Engineer: The target is a bacterial DUF1653 domain-containing protein: MTEPTPAPATPPAPPEPGIYRHFKGALYEVVGTGRHSETEEPLVFYRKLYDDYSFWVRPLADFVAHVTRGEHDGPRFTRLH

The starting antibody Fv is: VH: QVQLVQSGAEVKKPGSSVKVSCKASGGIFRYLQLSWVRQAPGQGLEWMGWIHPFARLENYAQKFQGRVIITADESSNTAYMELNSLKSEDTAVYYCAKQGGLSTSKSSTPGPENLDIWGQGTMVTVSS VL: DIVLTQTPLSLPVSLGDQASISCRSSQSVVYSDGDNALHWYLQKPGQSPKLLIYKASNRASGVPDRFSGSGSGTDFTLKISRVEAEDLGVYFCSQDVGFTSITFGAGTKLELK

A model of the two together, with the target as the first chain:
Amino acid sequence: MTEPTPAPATPPAPPEPGIYRHFKGALYEVVGTGRHSETEEPLVFYRKLYDDYSFWVRPLADFVAHVTRGEHDGPRFTRLH
Amino acid sequence: QVQLVQSGAEVKKPGSSVKVSCKASGGIFRYLQLSWVRQAPGQGLEWMGWIHPFARLENYAQKFQGRVIITADESSNTAYMELNSLKSEDTAVYYCAKQGGLSTSKSSTPGPENLDIWGQGTMVTVSS
Amino acid sequence: DIVLTQTPLSLPVSLGDQASISCRSSQSVVYSDGDNALHWYLQKPGQSPKLLIYKASNRASGVPDRFSGSGSGTDFTLKISRVEAEDLGVYFCSQDVGFTSITFGAGTKLELK
Repeated sequence: MTEPTPAPATPPAPPEPGIYRHFKGALYEVVGTGRHSETEEPLVFYRKLYDDYSFWVRPLADFVAHVTRGEHDGPRFTRLH
Repeated sequence: QVQLVQSGAEVKKPGSSVKVSCKASGGIFRYLQLSWVRQAPGQGLEWMGWIHPFARLENYAQKFQGRVIITADESSNTAYMELNSLKSEDTAVYYCAKQGGLSTSKSSTPGPENLDIWGQGTMVTVSS
Repeated sequence: DIVLTQTPLSLPVSLGDQASISCRSSQSVVYSDGDNALHWYLQKPGQSPKLLIYKASNRASGVPDRFSGSGSGTDFTLKISRVEAEDLGVYFCSQDVGFTSITFGAGTKLELK
């Protein structure tokens, strides 16, 4: 009997809108998610809560990624509320 | 262009509380991250905590955790610092200060912020 | 917590002297982008502190070019090329790496001999 094929990986859930902390400490507001109009790549729309409060976009997979950097070993962004 | 104007001097008895106000103008209040810093007579600067009204977050120095409450009222563009259970060593000038300042031109990542605008200070005297 | 150690604590000068103030941190105060999270303030007698230098070496608006900051990582220096009377007061370094808290040095009092 052959070993069953592993189920396909569940795609990462879109991050809930809210206030997030980047692992380096800075605060952001996730406004929502969408898709690039030409490539359909899922994207996270978020805003800096410091400096100029500018709007930024990042691929969803990158936003929700796990990061190992220095003593940090955990999510790139953590939802605070 | 942001300006921070604080409430007037206060004389308090030990065991009481004080609530110092910091009214902001010249900016969008809910976007300001505001710190409170105190200075005892002849002493250095001691950070107490900050509030970010838009993010609805506060953070306190461990020394003051449990005794200090920092709040913001967006309708009046005013932040408050309340210090409870006052002791004589709480005699100090209390400052509010805006965390801010632009990254120097070449930073591609968000940087932490300095305290670029300070209020005039509020003298709080705690004596019997 | 990160401890900032300033030396000297008192710096007597004559007007026109060069002055140099050191701030050493107990651990690196470098932001993730490579900038130094180390800032300098001047508090003149009877006034609120004012920002002089941010991110180790950048002069705040209106600060004369006789003020300069240098250093990186853990060792930082503020220099005044020619001290003027308006420069007298207490100089504080501070750090805010990581956005969670702020630490100040104990201060260096620049005063006339």

How does it sit?

Analyst: Every structure and outcome here is computed by a prediction model, not measured. Binder residues carry H: or L: for heavy or light chain, numbered sequentially along each; target residues have no prefix.

CDR-H2 supplies most contacts. H:H52 packs against L27 and hydrogen-bonds to Y53 and the L49 backbone. H:F54 rests on E29 and L49, H:L57 covers L27 and L80, and H:R56 and the H:A55 backbone bond to H81. Elsewhere, H:Y31 engages R47 and Y53, H:P110 meets A26, and L:S32 and L:F99 touch K24 and G25 respectively.

Engineer: Would F to V at position L:99 be a step backward?

Analyst: No, the prediction is more like standing still. Both side chains rest on G25, so that CDR-L3 contact seems not to need a ring. The starting design remains the parent, the best so far on which each trial builds.

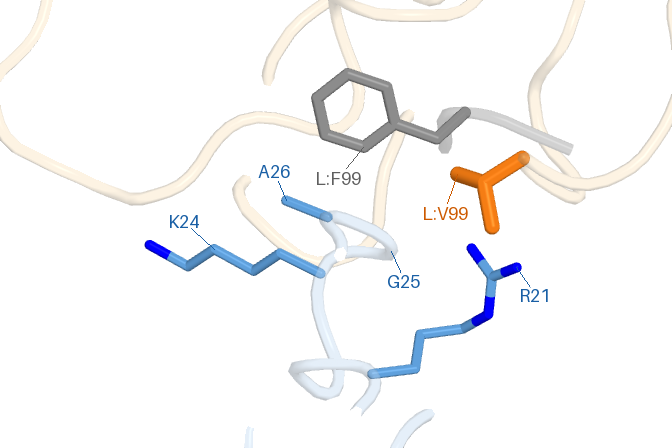
F to V at L:99 near R21, K24, G25 and A26, with the old side chain gray, the new orange and target residues blue. Here and below, any dashes link polar atoms that lie close in one sampled model; the text goes by what most predictions agree on, which may be fewer bonds.

Engineer: Do W to Y at position H:50 and F to S at position H:54 favour binding or disfavour it?

Analyst: Neither, the model suggests. Either ring at H:50 only grazes R21. Serine gives up the packing on E29 and L49, and H:Y31 loses its hydrogen bonds. The contacts don't explain why this costs so little.

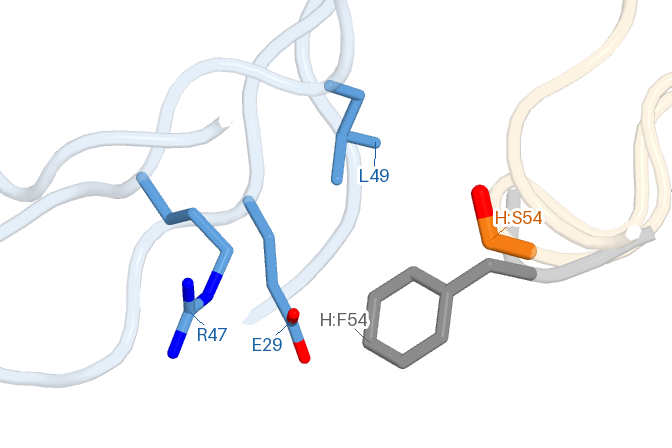
F to S at H:54, with E29, R47 and L49.

Engineer: Say we engineer in Y to K at position H:31. Gain, loss, or no real change?

Analyst: A large predicted gain, and this becomes the parent. This CDR-H1 residue keeps its packing and backbone bond with Y53, but trades a hydrogen bond to R47 for a like charge beside it. H:F54 shifts from E29 toward Y53. Neighbouring positive charges normally repel, so the contacts leave the gain unexplained.

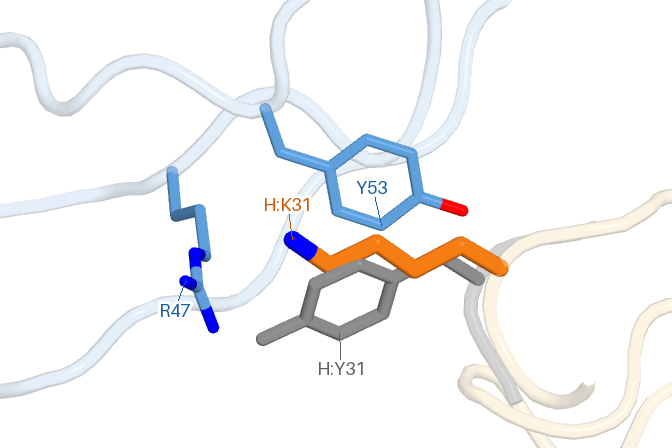
Y to K at H:31, with R47 and Y53.

Engineer: I only have budget for improvements. Does W to F at position H:50 with A to S at position H:55 qualify?

Analyst: It doesn't; predicted binding drops sharply. Serine keeps the backbone bond to H81 and adds packing on I19, but H:50 loses its faint touch on R21, H:H52 its bond to L49, and H:R56 its packing on H81. CDR-H2 may be seated less well, through either mutation or both.

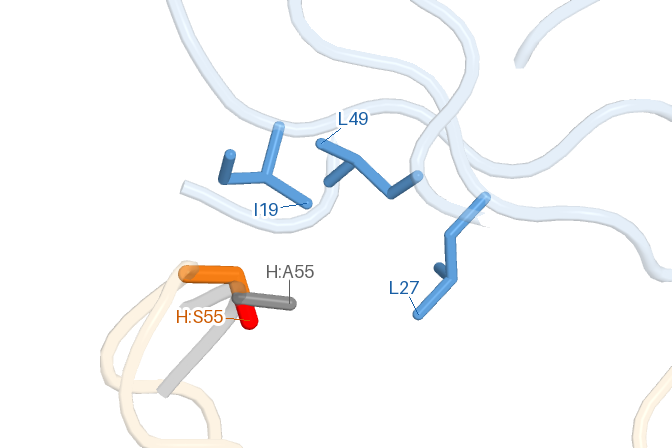
A to S at H:55, with I19, L27 and L49.

Engineer: Relative to the parent, would W to L at position H:50 with L to S at position H:57 be expected to raise or lower binding?

Analyst: Lower it, most likely, and by a lot. H:L50 doesn't reach R21, and H:S57 merely brushes L27 and L80, where leucine packs. A small polar group probably covers that hydrophobic patch poorly, though losing the tryptophan may also matter.

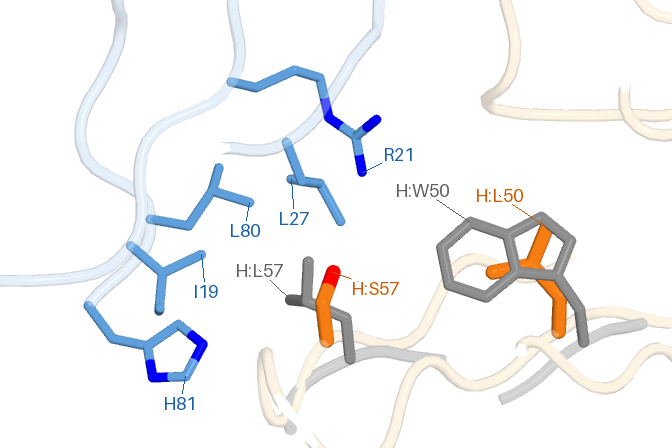
L to S at H:57 and W to L at H:50, with I19, R21, L27, L80 and H81.

Engineer: What happens to affinity with S to N at position L:32?

Analyst: Predicted affinity holds steady. Both small polar residues lie against K24 from CDR-L1, and the amide adds no bond.

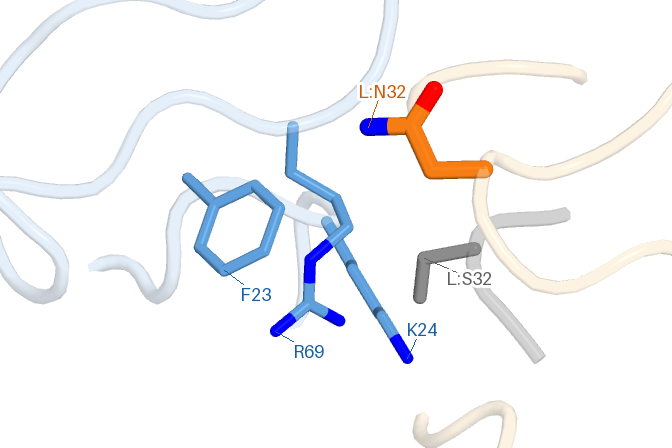
S to N at L:32 near F23, K24 and R69, with the old binder laid onto the new pose.

Engineer: Would T to V at position H:109 with G to V at position L:98 be a step backward?

Analyst: No, the modelled result is level. H:109 in CDR-H3 swaps a glancing contact with Y50 for packing on H22, K24 and Y28, while L:98 loses its slight touch on G25. The extra packing brings no net benefit, so the parent stays.

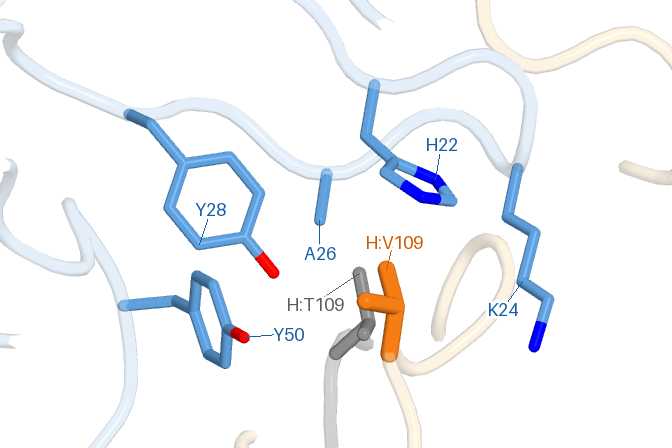
T to V at H:109, with H22, K24, Y28 and Y50.

Engineer: Do F to Y at position H:54 and G to F at position H:101 favour binding or disfavour it?

Analyst: They favour it in the prediction, and both carry forward. Tyrosine keeps the ring against L49 and Y53 and adds hydrogen bonds to E29 and R47, as suits a hydroxyl beside charged groups. H:F101 packs against Y50 and D51, where glycine hardly reaches. Either or both could account for the gain.

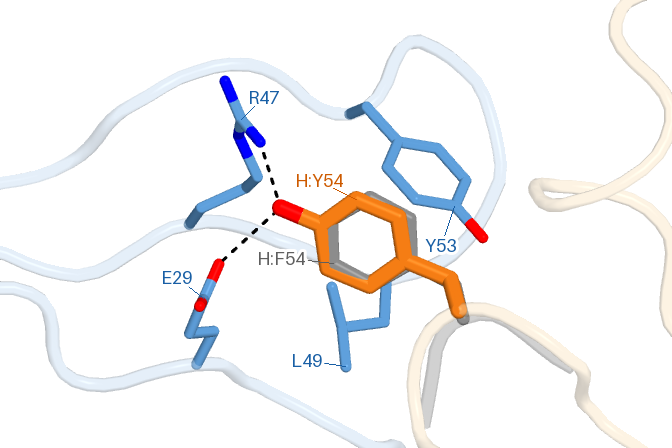
F to Y at H:54, with E29, R47, L49 and Y53.

Engineer: Say we introduce H to K at position H:52 and S to Y at position L:32. Gain, loss, or no real change?

Analyst: A large computed loss. Yet lysine keeps histidine's contacts with L27, L49 and Y53, tyrosine still meets K24, and H:P110 moves from K24 to Y50. These contacts don't explain the drop; burying a charge or crowding L:32 are possibilities.

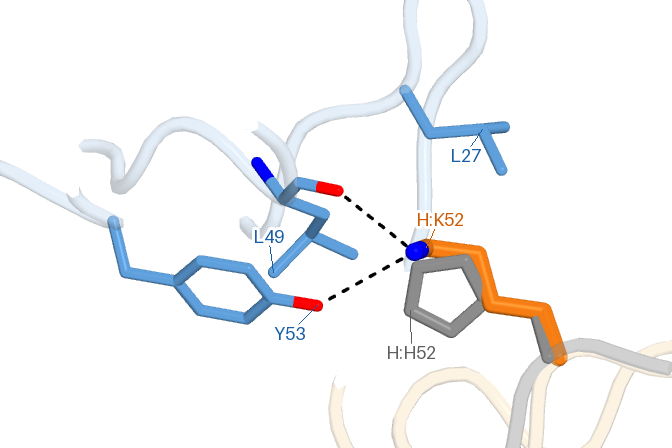
H to K at H:52, with L27, L49 and Y53.

Engineer: Does K to R at position H:31 with S to P at position H:107 earn a place in my budget?

Analyst: It does; predicted binding goes up, making this the parent. Arginine keeps lysine's Y53 contacts and sits near R47. H:107 goes from no stable contact to nestling against Y28, Y46, K48 and W56. Proline suits aromatic surfaces and may stiffen CDR-H3, but this trial doesn't separate the mutations.

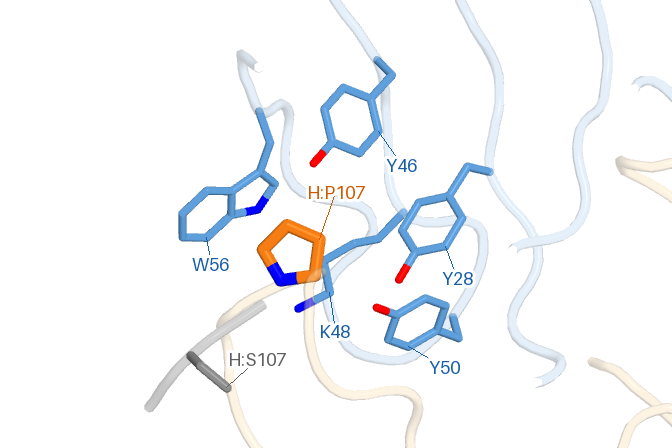
S to P at H:107 near Y28, Y46, K48 and W56, with the old binder laid onto the new pose.

Engineer: Would L to V at position H:57 with S to D at position H:108 be expected to raise or lower binding?

Analyst: Neither; it is expected to stay level. Valine preserves the hydrophobic contact with L27 and L80. Where serine only skims K24, aspartate gains a backbone bond to it, a hydrogen bond to H22 and a salt bridge with R58. The cost of shedding water may offset these.

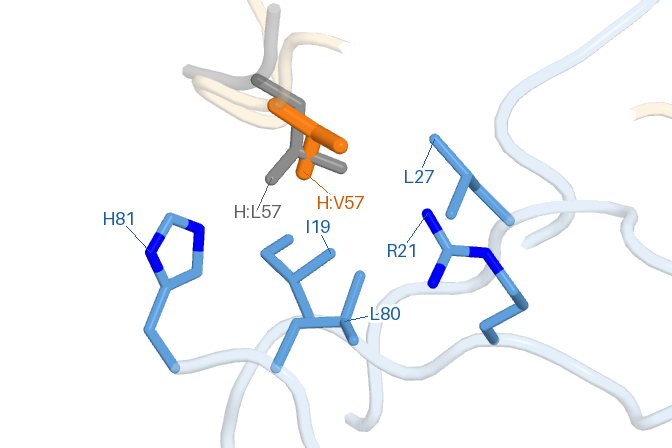
L to V at H:57, with I19, R21, L27, L80 and H81.

Engineer: What happens to affinity with P to W at position H:110?

Analyst: Computed affinity holds steady. Proline only grazes K24 and A26 in this parent, and tryptophan does likewise, also brushing G25. The larger ring apparently finds no pocket.

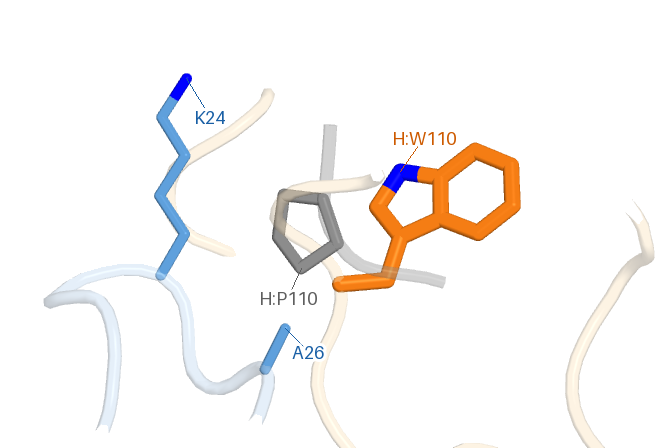
P to W at H:110, with K24 and A26.

Engineer: Would Q to A at position H:99 set the binder back?

Analyst: No, it is predicted to stand still. Neither residue makes lasting contact with the target from this end of CDR-H3.

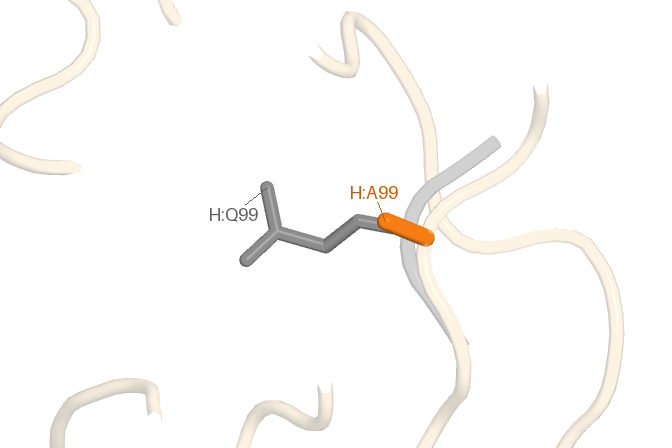
Q to A at H:99, with no target residue close enough to draw.

Engineer: Do R to Y at position H:31 and P to S at position H:107 favour binding or disfavour it?

Analyst: They strongly disfavour it in the model. Tyrosine regains the R47 hydrogen bond, but serine abandons the patch around Y28, Y46 and W56. The pose shifts, and new light-chain contacts with F23, K24 and H72 don't compensate. Both reversions plausibly contribute.

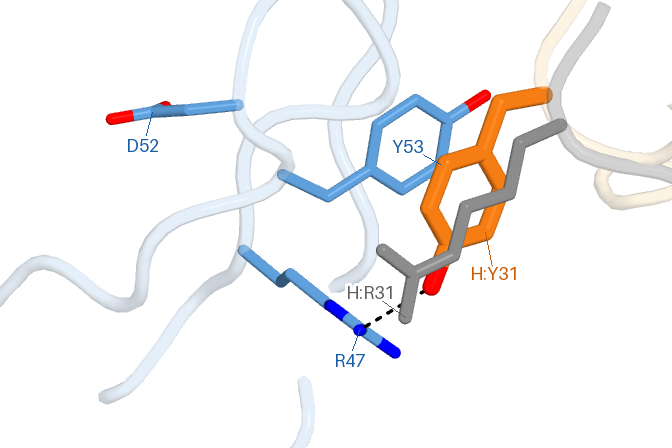
R to Y at H:31, with R47, D52 and Y53.

Engineer: Say we make R to Q at position H:56 and S to T at position L:32. Gain, loss, or no real change?

Analyst: No real change is predicted. Glutamine loosens arginine's packing on H81, while threonine settles against F23, which serine only brushes. These changes may be minor, or may cancel.

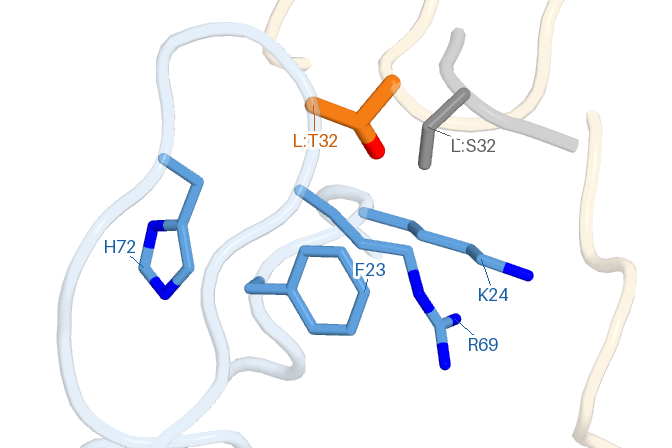
S to T at L:32, with F23, K24, R69 and H72.

Engineer: Which design is best overall?

Analyst: The one carrying H:R31, H:Y54, H:F101 and H:P107: VH: QVQLVQSGAEVKKPGSSVKVSCKASGGIFRRLQLSWVRQAPGQGLEWMGWIHPYARLENYAQKFQGRVIITADESSNTAYMELNSLKSEDTAVYYCAKQGFLSTSKPSTPGPENLDIWGQGTMVTVSS VL: DIVLTQTPLSLPVSLGDQASISCRSSQSVVYSDGDNALHWYLQKPGQSPKLLIYKASNRASGVPDRFSGSGSGTDFTLKISRVEAEDLGVYFCSQDVGFTSITFGAGTKLELK

Its predicted binding is far better than the start's, with moderate confidence in the interface.

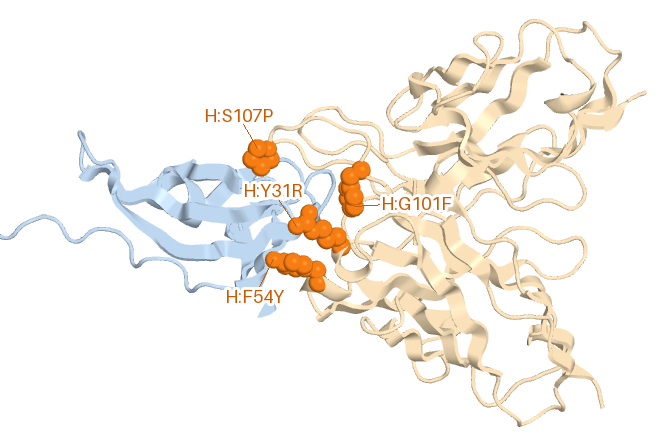
The final complex, target pale blue and binder pale orange, with side chains that differ from the start as orange spheres.

Engineer: What does this target want from a binder?

Analyst: The predictions favour an interface led by the heavy chain. At H:31 they prefer a long, positively charged side chain against Y53, despite nearby R47; lysine there is the only gain traced to a single mutation. They favour tyrosine at H:54 reaching E29 and R47, together with phenylalanine at H:101 on Y50. Proline at H:107 against Y28, Y46, K48 and W56 is favoured too, though only assessed alongside a change at H:31.

They also support keeping histidine at H:52 and a hydrophobic residue at H:57 over L27 and L80. The pairs to avoid are H:F50 with H:S55, H:L50 with H:S57, H:K52 with L:Y32, and H:Y31 with H:S107. The substitutions at H:99, H:108 to H:110, L:98 and L:99 make little difference, even where they add contacts.